Stepwise edits to a minibinder against a bacterial response regulatory domain-containing protein

The target is a bacterial response regulatory domain-containing protein.

Target sequence: MEKALSTGIERILFVDDEMLLVTLGKQMLEPLGYEVTTRTSSIEALELFKAHPNRFDLVMTDMTMPNLPGDELALKIAEIRPGIPVILCTGFSHKITEEKAKEMGINAFLLKPILKGVMAETVRRVLDEKD

Starting minibinder: MSEAEIAAEVLALYDELERRFPDSDVGLVFSTKDRAAVEAKRAEYERELGKKRRFIIERTPSGRYVLFAVLPLRPQ

Backbone model:
């Protein structure tokens, strides 16, 4: 018997330049109780965060996006709100060590394709570890 | 067709697969109108992720090919 999916109430900014992926991410997370705000532009996501730096408890971002990649977005967000948790969604081939990811303010990776169970557990773990 | 309308068709297929495979976790891999591209993407994912996951191609009413990953929930 598989365990029940982890739930929460936290506010998530979900960023991916693909409309399908932000829509699916929201559809996976909202039934678990999270409040999800989506953006398909990393620049627009950064502008939203600058305007409302305390609106979110977690940022989830794709790595590869036009103009501002997800690791750079994470750095800029951390400059605004140090210590905010960030999850980076990436393909099956990434070379960043956990030590380097921590230096960049990245708390976890999600391997694409995103599976609901893995995402739920990763989100809950990262949010529980932020303190 | 708008991106929102395309997303709705793809998400309907996602929901259908979750119902078809209730003991599995389903993930969206790739969507395209190009059949050769979706078949190539499936082959790539099968090489990289082995045979632990099933990869299924479905077609939307608007004619898009959508690649899904289906992972059986871990047995005890």
């Amino acid at each position: 018997m598989e365990k029940a999916l982890s739930t929460g109430i936290e506010r998530i900014l979900f960023v991916d330049d693909e409309m399908l992926l932000v829509t699916l991410g929201k559809q996976m997370l909202e039934p678990l109780g999270y409040e999800v705000t989506t953006r398909t532009s990393s620049i627009e996501a950064l502008e939203l965060f600058k305007a409302h730096p305390n609106r979110f408890d977690l940022v989830m971002t794709d790595m590869t996006m036009p103009n501002l990649p997800g690791d750079e977005l994470a750095l800029k967000i951390a400059e605004i709100r140090p210590g905010i948790p960030v999850i980076l969604c990436t393909g099956f081939s990434h070379k960043i060590t956990e030590e380097k990811a921590k230096e960049m303010g990245i708390n976890a990776f999600l391997l694409k394709p995103i599976l609901k169970g893995v995402m739920a557990e990763t989100v809950r773990r990262v949010l529980d570890e932020k303190d | 067709m708008s991106e929102a309308e395309i997303a709705a068709e793809v998400l309907a297929l996602y929901d259908e697969l979750e119902r078809r495979f209730p003991d599995s976790d389903v993930g969206l891999v790739f969507s395209t109108k190009d059949r050769a591209a979706v078949e190539a993407k499936r082959a790539e994912y099968e090489r990289e992720l082995g045979k632990k996951r099933r990869f299924i191609i479905e077609r939307t009413p608007s004619g898009r090919y959508v690649l899904f990953a289906v992972l059986p929930l871990r047995p005890q």

All structures and binding outcomes described here are computed predictions, and none comes from an experiment.

1. L11H replaces Leu11 in binder helix 1, which rests on target Thr23 and Leu24. Against the starting design, the variant roughly ties on predicted affinity and is not kept. His11 retains both contacts, reaches target Gln27, and hydrogen-bonds to Thr23, Gln27 and the Leu20 backbone. These bonds may only repay the cost of partly burying a polar ring.

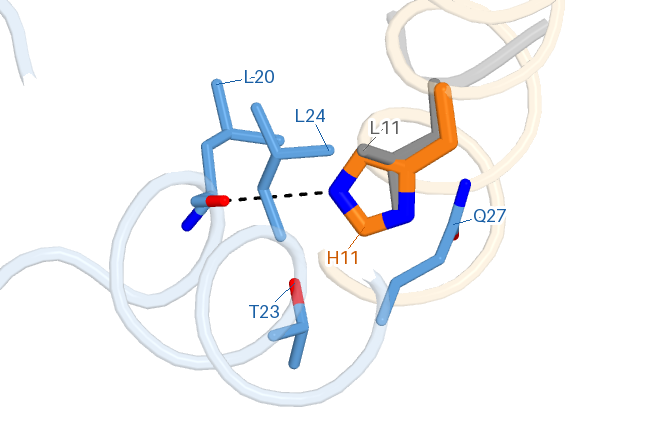
L11H, with the old side chain gray, the new one orange, and target Leu20, Thr23, Leu24 and Gln27 blue. The close-ups each come from a single predicted structure, whose polar contacts are dashed; the text follows the consensus of the predictions, so the two can differ.

2. D25Y alters Asp25 in binder strand 1, which touches target Leu115 and Lys116 and hydrogen-bonds to the backbone of Lys116 and Gly117. The variant is predicted to bind far less tightly than the working design. It cannot be placed reliably, probably because tyrosine cannot mimic a compact carboxylate accepting bonds from backbone amides.

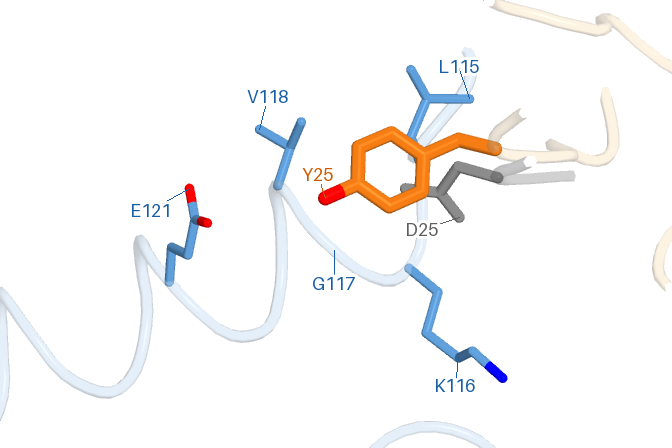
D25Y beside target Leu115, Lys116, Gly117 and Val118.

3. V10A trims Val10 in binder helix 1, which lies against target Leu20. The computed call is better, and the edit enters the working design. Ala10 still touches Leu20, and binder Leu11 now does too. The smaller side chain may let the helix settle closer around this target leucine.

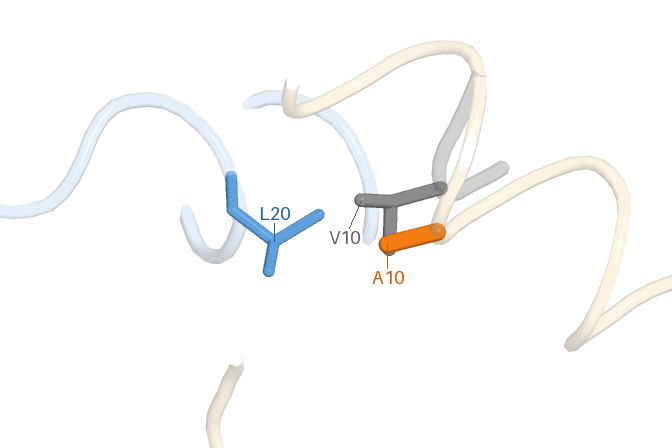
V10A beside target Leu20.

4. L11F enlarges binder Leu11, now in contact with target Leu20, Thr23 and Leu24. The edit is predicted to be detrimental to binding. Phe11 trades Leu20 for target Gln27, and binder Ala7 and Leu28 also lose Leu20. The rigid ring seems to fit the target helix less well than leucine does.

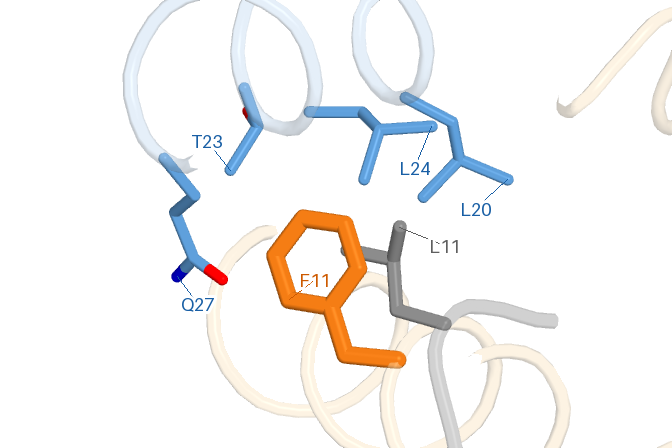
L11F with target Leu20, Thr23, Leu24 and Gln27.

5. V29L lengthens Val29 in binder strand 1, which sits on target Pro113. With it in place, the modelled binder plausibly binds worse. Leu29 keeps Pro113 and adds target Lys112, but binder Ala7 and Leu11 lose target Leu20. Extra length on the strand may disturb the seating of helix 1.

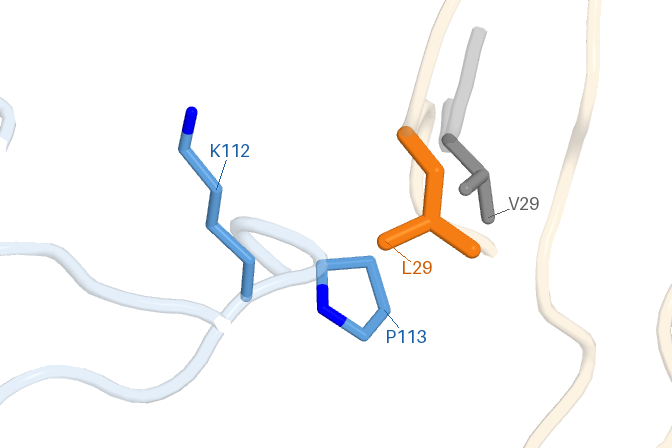
V29L near target Lys112 and Pro113.

6. G27P changes Gly27 in binder strand 1, which only grazes target Pro113, Ile114 and Leu115. Against the working design, the variant loses on predicted affinity. Pro27 makes little contact, the binder shifts, and its Ala7 and Leu11 leave target Leu20. Proline adds bulk and removes a backbone NH, either of which could unsettle a strand beside the target loop.

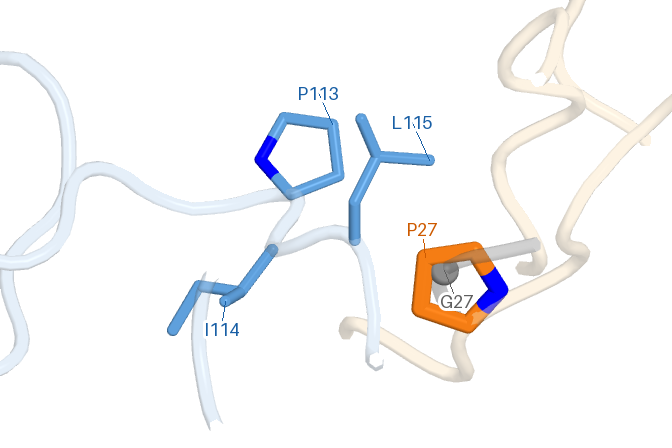
G27P alongside target Pro113, Ile114 and Leu115.

7. D25R reverses the charge of binder Asp25, the partner of the target backbone at Lys116 and Gly117. The variant is expected to bind far less tightly than the working design. No dependable arrangement emerges. Arginine's long side chain donates hydrogen bonds, whereas this site appears to need a short acceptor.

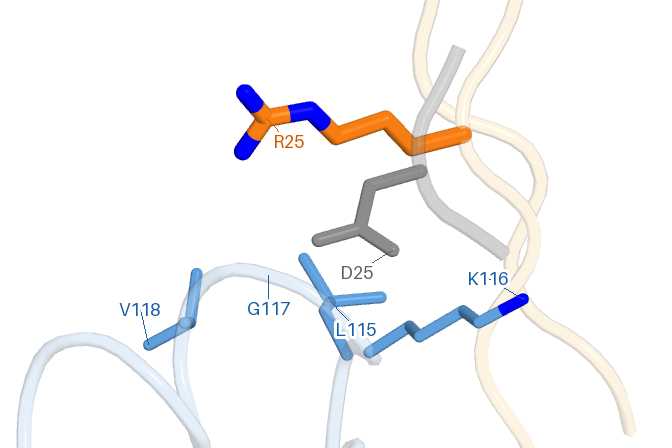
D25R beside target Leu115, Lys116, Gly117 and Val118.

8. A10K puts lysine in place of binder Ala10, which touches target Leu20. The computed call is far worse. The complex has no trustworthy geometry. Together with step 3, this suggests that the space against Leu20 suits a small nonpolar group and excludes a long, charged one.

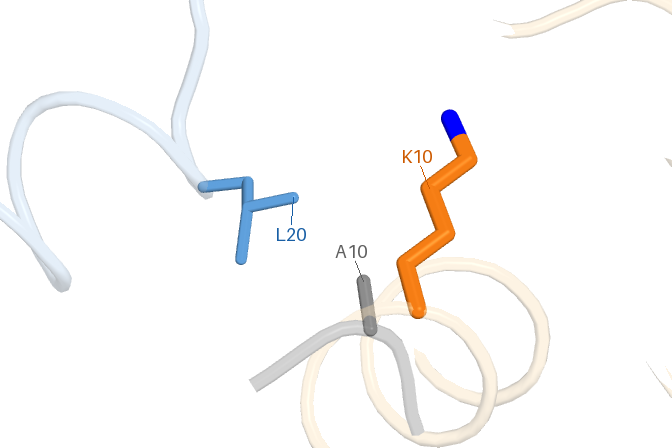
A10K beside target Leu20.

9. D25E extends binder Asp25, which bonds to the backbone of target Lys116 and Gly117, by one methylene. The edit is predicted to weaken binding. Glu25 keeps target Leu115 and the Gly117 bond but loses its hold on Lys116. Charge alone seems insufficient, since aspartate's shorter reach probably aligns the carboxylate with both amides.

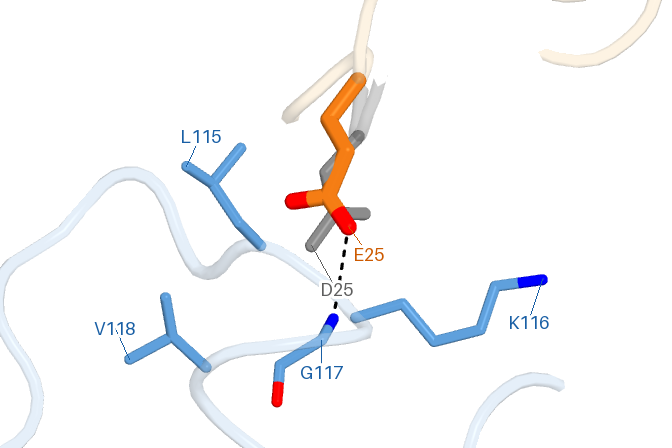
D25E with target Leu115, Lys116, Gly117 and Val118.

10. A7W places an indole at Ala7 in binder helix 1, which contacts target Leu20. With this edit, the binder is expected to bind far worse. It finds no reliable position on the target, so new contacts cannot be read. Tryptophan is probably too large for the gap between the helices.

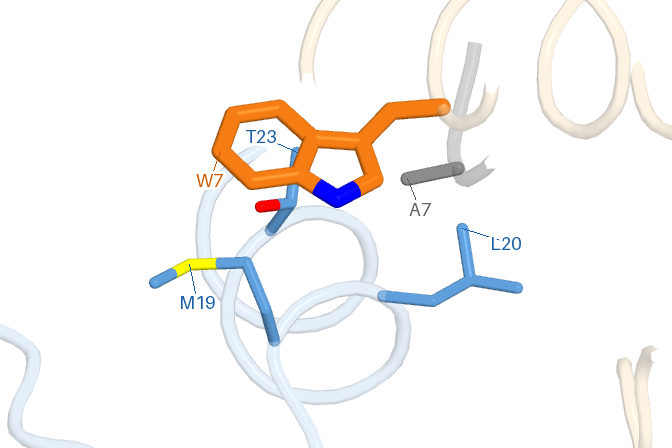
A7W facing target Met19, Leu20 and Thr23.

11. L49F replaces Leu49 in binder helix 2, which leans on target Leu111. Against the working design, the variant loses on computed affinity. Phe49 touches both Leu111 and target Phe92, but binder Ala7 and Leu11 lose target Leu20, and binder Asp25 no longer rests against target Lys116. The local gain apparently costs fit elsewhere.

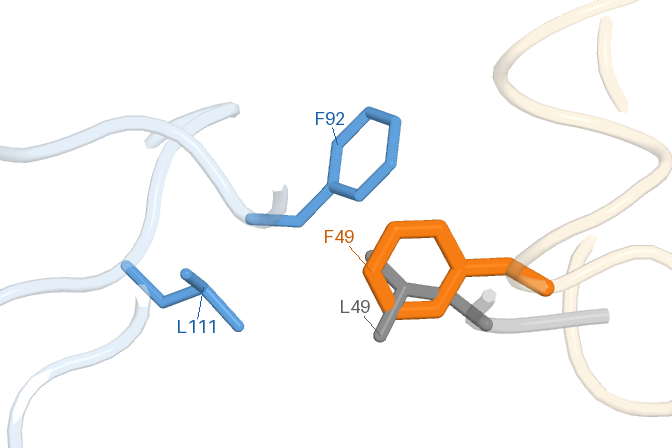
L49F near target Phe92 and Leu111.

12. G27Y adds an aromatic side chain to binder Gly27, which lightly brushes target Pro113, Ile114 and Leu115. The variant is predicted to bind far less tightly than the working design. No credible complex results. As with proline, the likely lesson is that glycine helps by leaving room for the target loop.

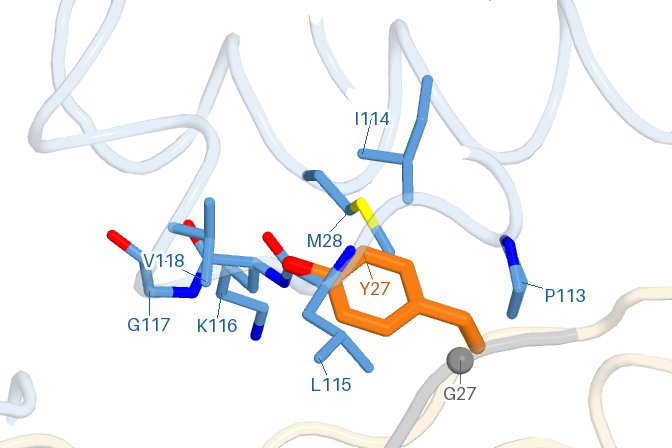
G27Y overlaid on the working design's pose, with target Met28 and Pro113 through Val118.

13. Y14L removes the ring of Tyr14 in binder helix 1, which covers target Leu24 and Met28. The computed call is worse. Leu14 loses Leu24 and scarcely reaches Met28, while binder Ala7 and Leu11 lose target Leu20. Leucine, though hydrophobic, seems too short to span this patch.

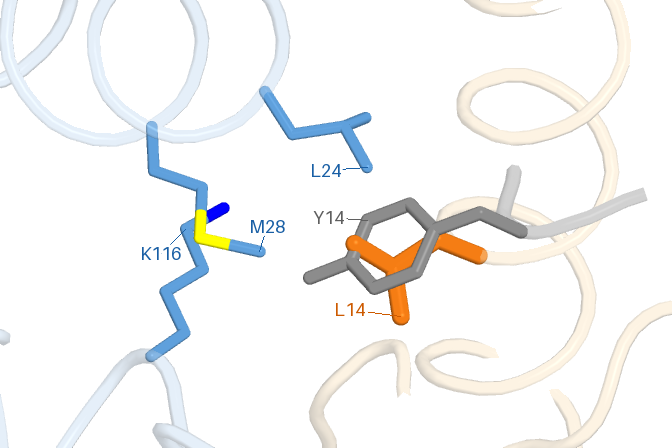
Y14L with target Leu24, Met28 and Lys116.

14. V26M replaces Val26 in binder strand 1, which has only marginal contact with target Met28, Ile114 and Leu115. The edit is predicted to benefit binding and joins V10A in the working design. Met26 forms a backbone-to-backbone hydrogen bond with target Lys116, and binder Asp25 now lies against target Gly117 instead of Lys116. The side chain probably acts indirectly, with the loss of valine's branching letting the strand adjust.

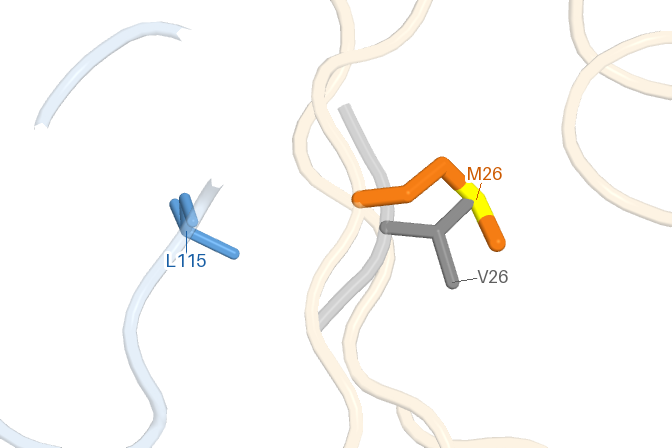
V26M beside target Leu115.

15. L11H is applied to the updated binder, whose Leu11 touches target Thr23, Leu24 and Gln27. With it in place, the modelled binder plausibly binds worse. His11 keeps these neighbors but hydrogen-bonds only to Gln27, and binder Asp23 comes near the like-charged target Glu2. Poorer compensation for burying histidine, or that repulsion, could explain the difference from step 1.

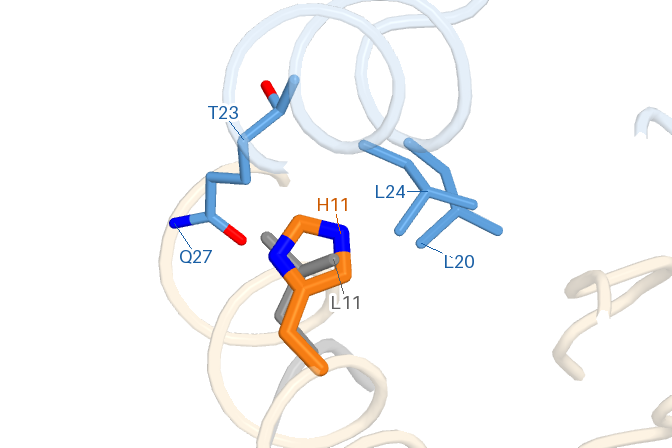
L11H facing target Leu20, Thr23, Leu24 and Gln27.

16. A7N introduces a small amide at binder Ala7, which now meets target Leu20 and Thr23. Against the working design, the variant wins on predicted affinity and is carried forward. Asn7 touches only Leu20. Binder Leu11 regains Leu20 and releases target Gln27, while binder Glu3 loses target Met19. A reseating of helix 1 may help, but the contacts do not clearly explain the gain.

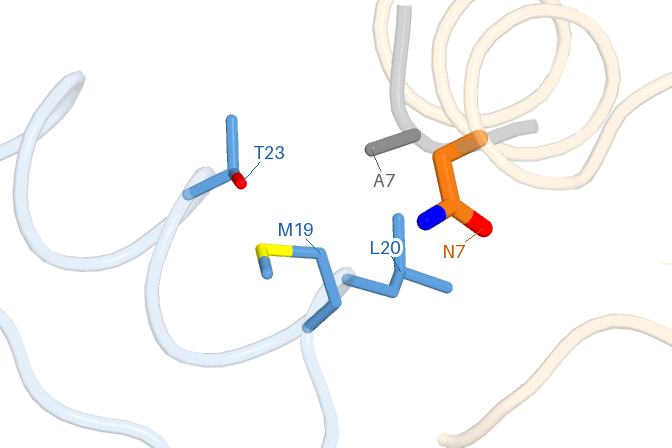
A7N facing target Met19, Leu20 and Thr23.

17. L11F replaces binder Leu11, which once more sits on target Leu20, Thr23 and Leu24. The variant is predicted to bind far less tightly than the working design. Phe11 keeps these partners and adds target Gln27, but binder Ala10 loses Leu20 and binder Tyr14 loses Leu24. The ring may prop its neighbors away from the target.

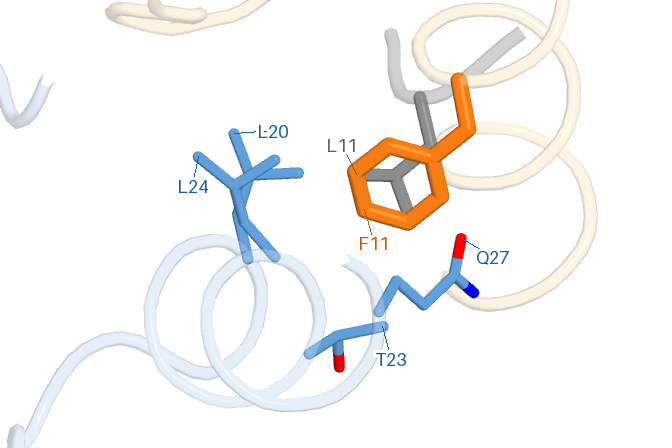
L11F near target Leu20, Thr23, Leu24 and Gln27.

18. L11H changes the same binder leucine, seated on target Leu20, Thr23 and Leu24. The computed call is far worse. His11 hydrogen-bonds to target Gln27 and the Leu20 backbone, yet binder Ala10 and Tyr14 lose the same contacts as in step 17. An edit that was initially neutral may become costly once the surrounding fit depends on leucine's shape.

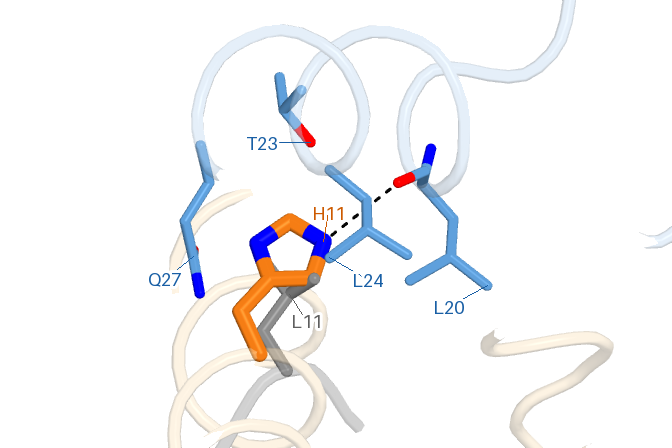
L11H with target Leu20, Thr23, Leu24 and Gln27.

The best design overall is V10A+V26M+A7N. It is predicted to bind far better than the starting design, and its interface is modelled with confidence.

Final sequence: MSEAEINAEALALYDELERRFPDSDMGLVFSTKDRAAVEAKRAEYERELGKKRRFIIERTPSGRYVLFAVLPLRPQ

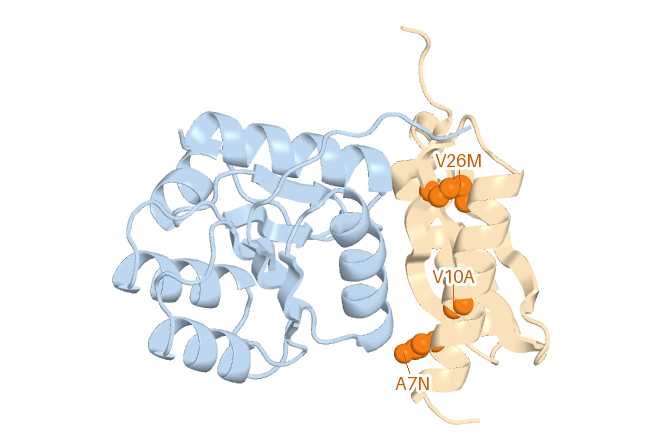
The final complex, with the target pale blue, the binder pale orange, and the side chains of V10A+V26M+A7N as orange spheres.

Against the target helix bearing Leu20, Thr23, Leu24 and Met28, the predictions favor a closely fitted binder helix: a modest side chain such as asparagine at position 7, alanine at 10, leucine at 11 and the reach of tyrosine at 14. Along target Pro113 to Val118, they favor binder Asp25 for bonding to backbone amides, Met26 with its main-chain hydrogen bond, Gly27 for clearance and the compact Val29. Binder Leu49 covers target Phe92 and Leu111.

Other binder contacts are present but untested by edits. Glu18 forms a salt bridge with target Lys116, Leu28 meets target Leu20, Glu44, Tyr45 and Glu48 flank target Phe92, and Arg53 and Leu71 touch target Leu115.

In the binder, the predictions disfavor aromatic rings at positions 7, 11, 27 and 49, lysine at 10, proline at 27, leucine at 14 or 29, and even a conservative replacement of Asp25. They favor preserving the fit of helix and strand together over adding contacts at a single position.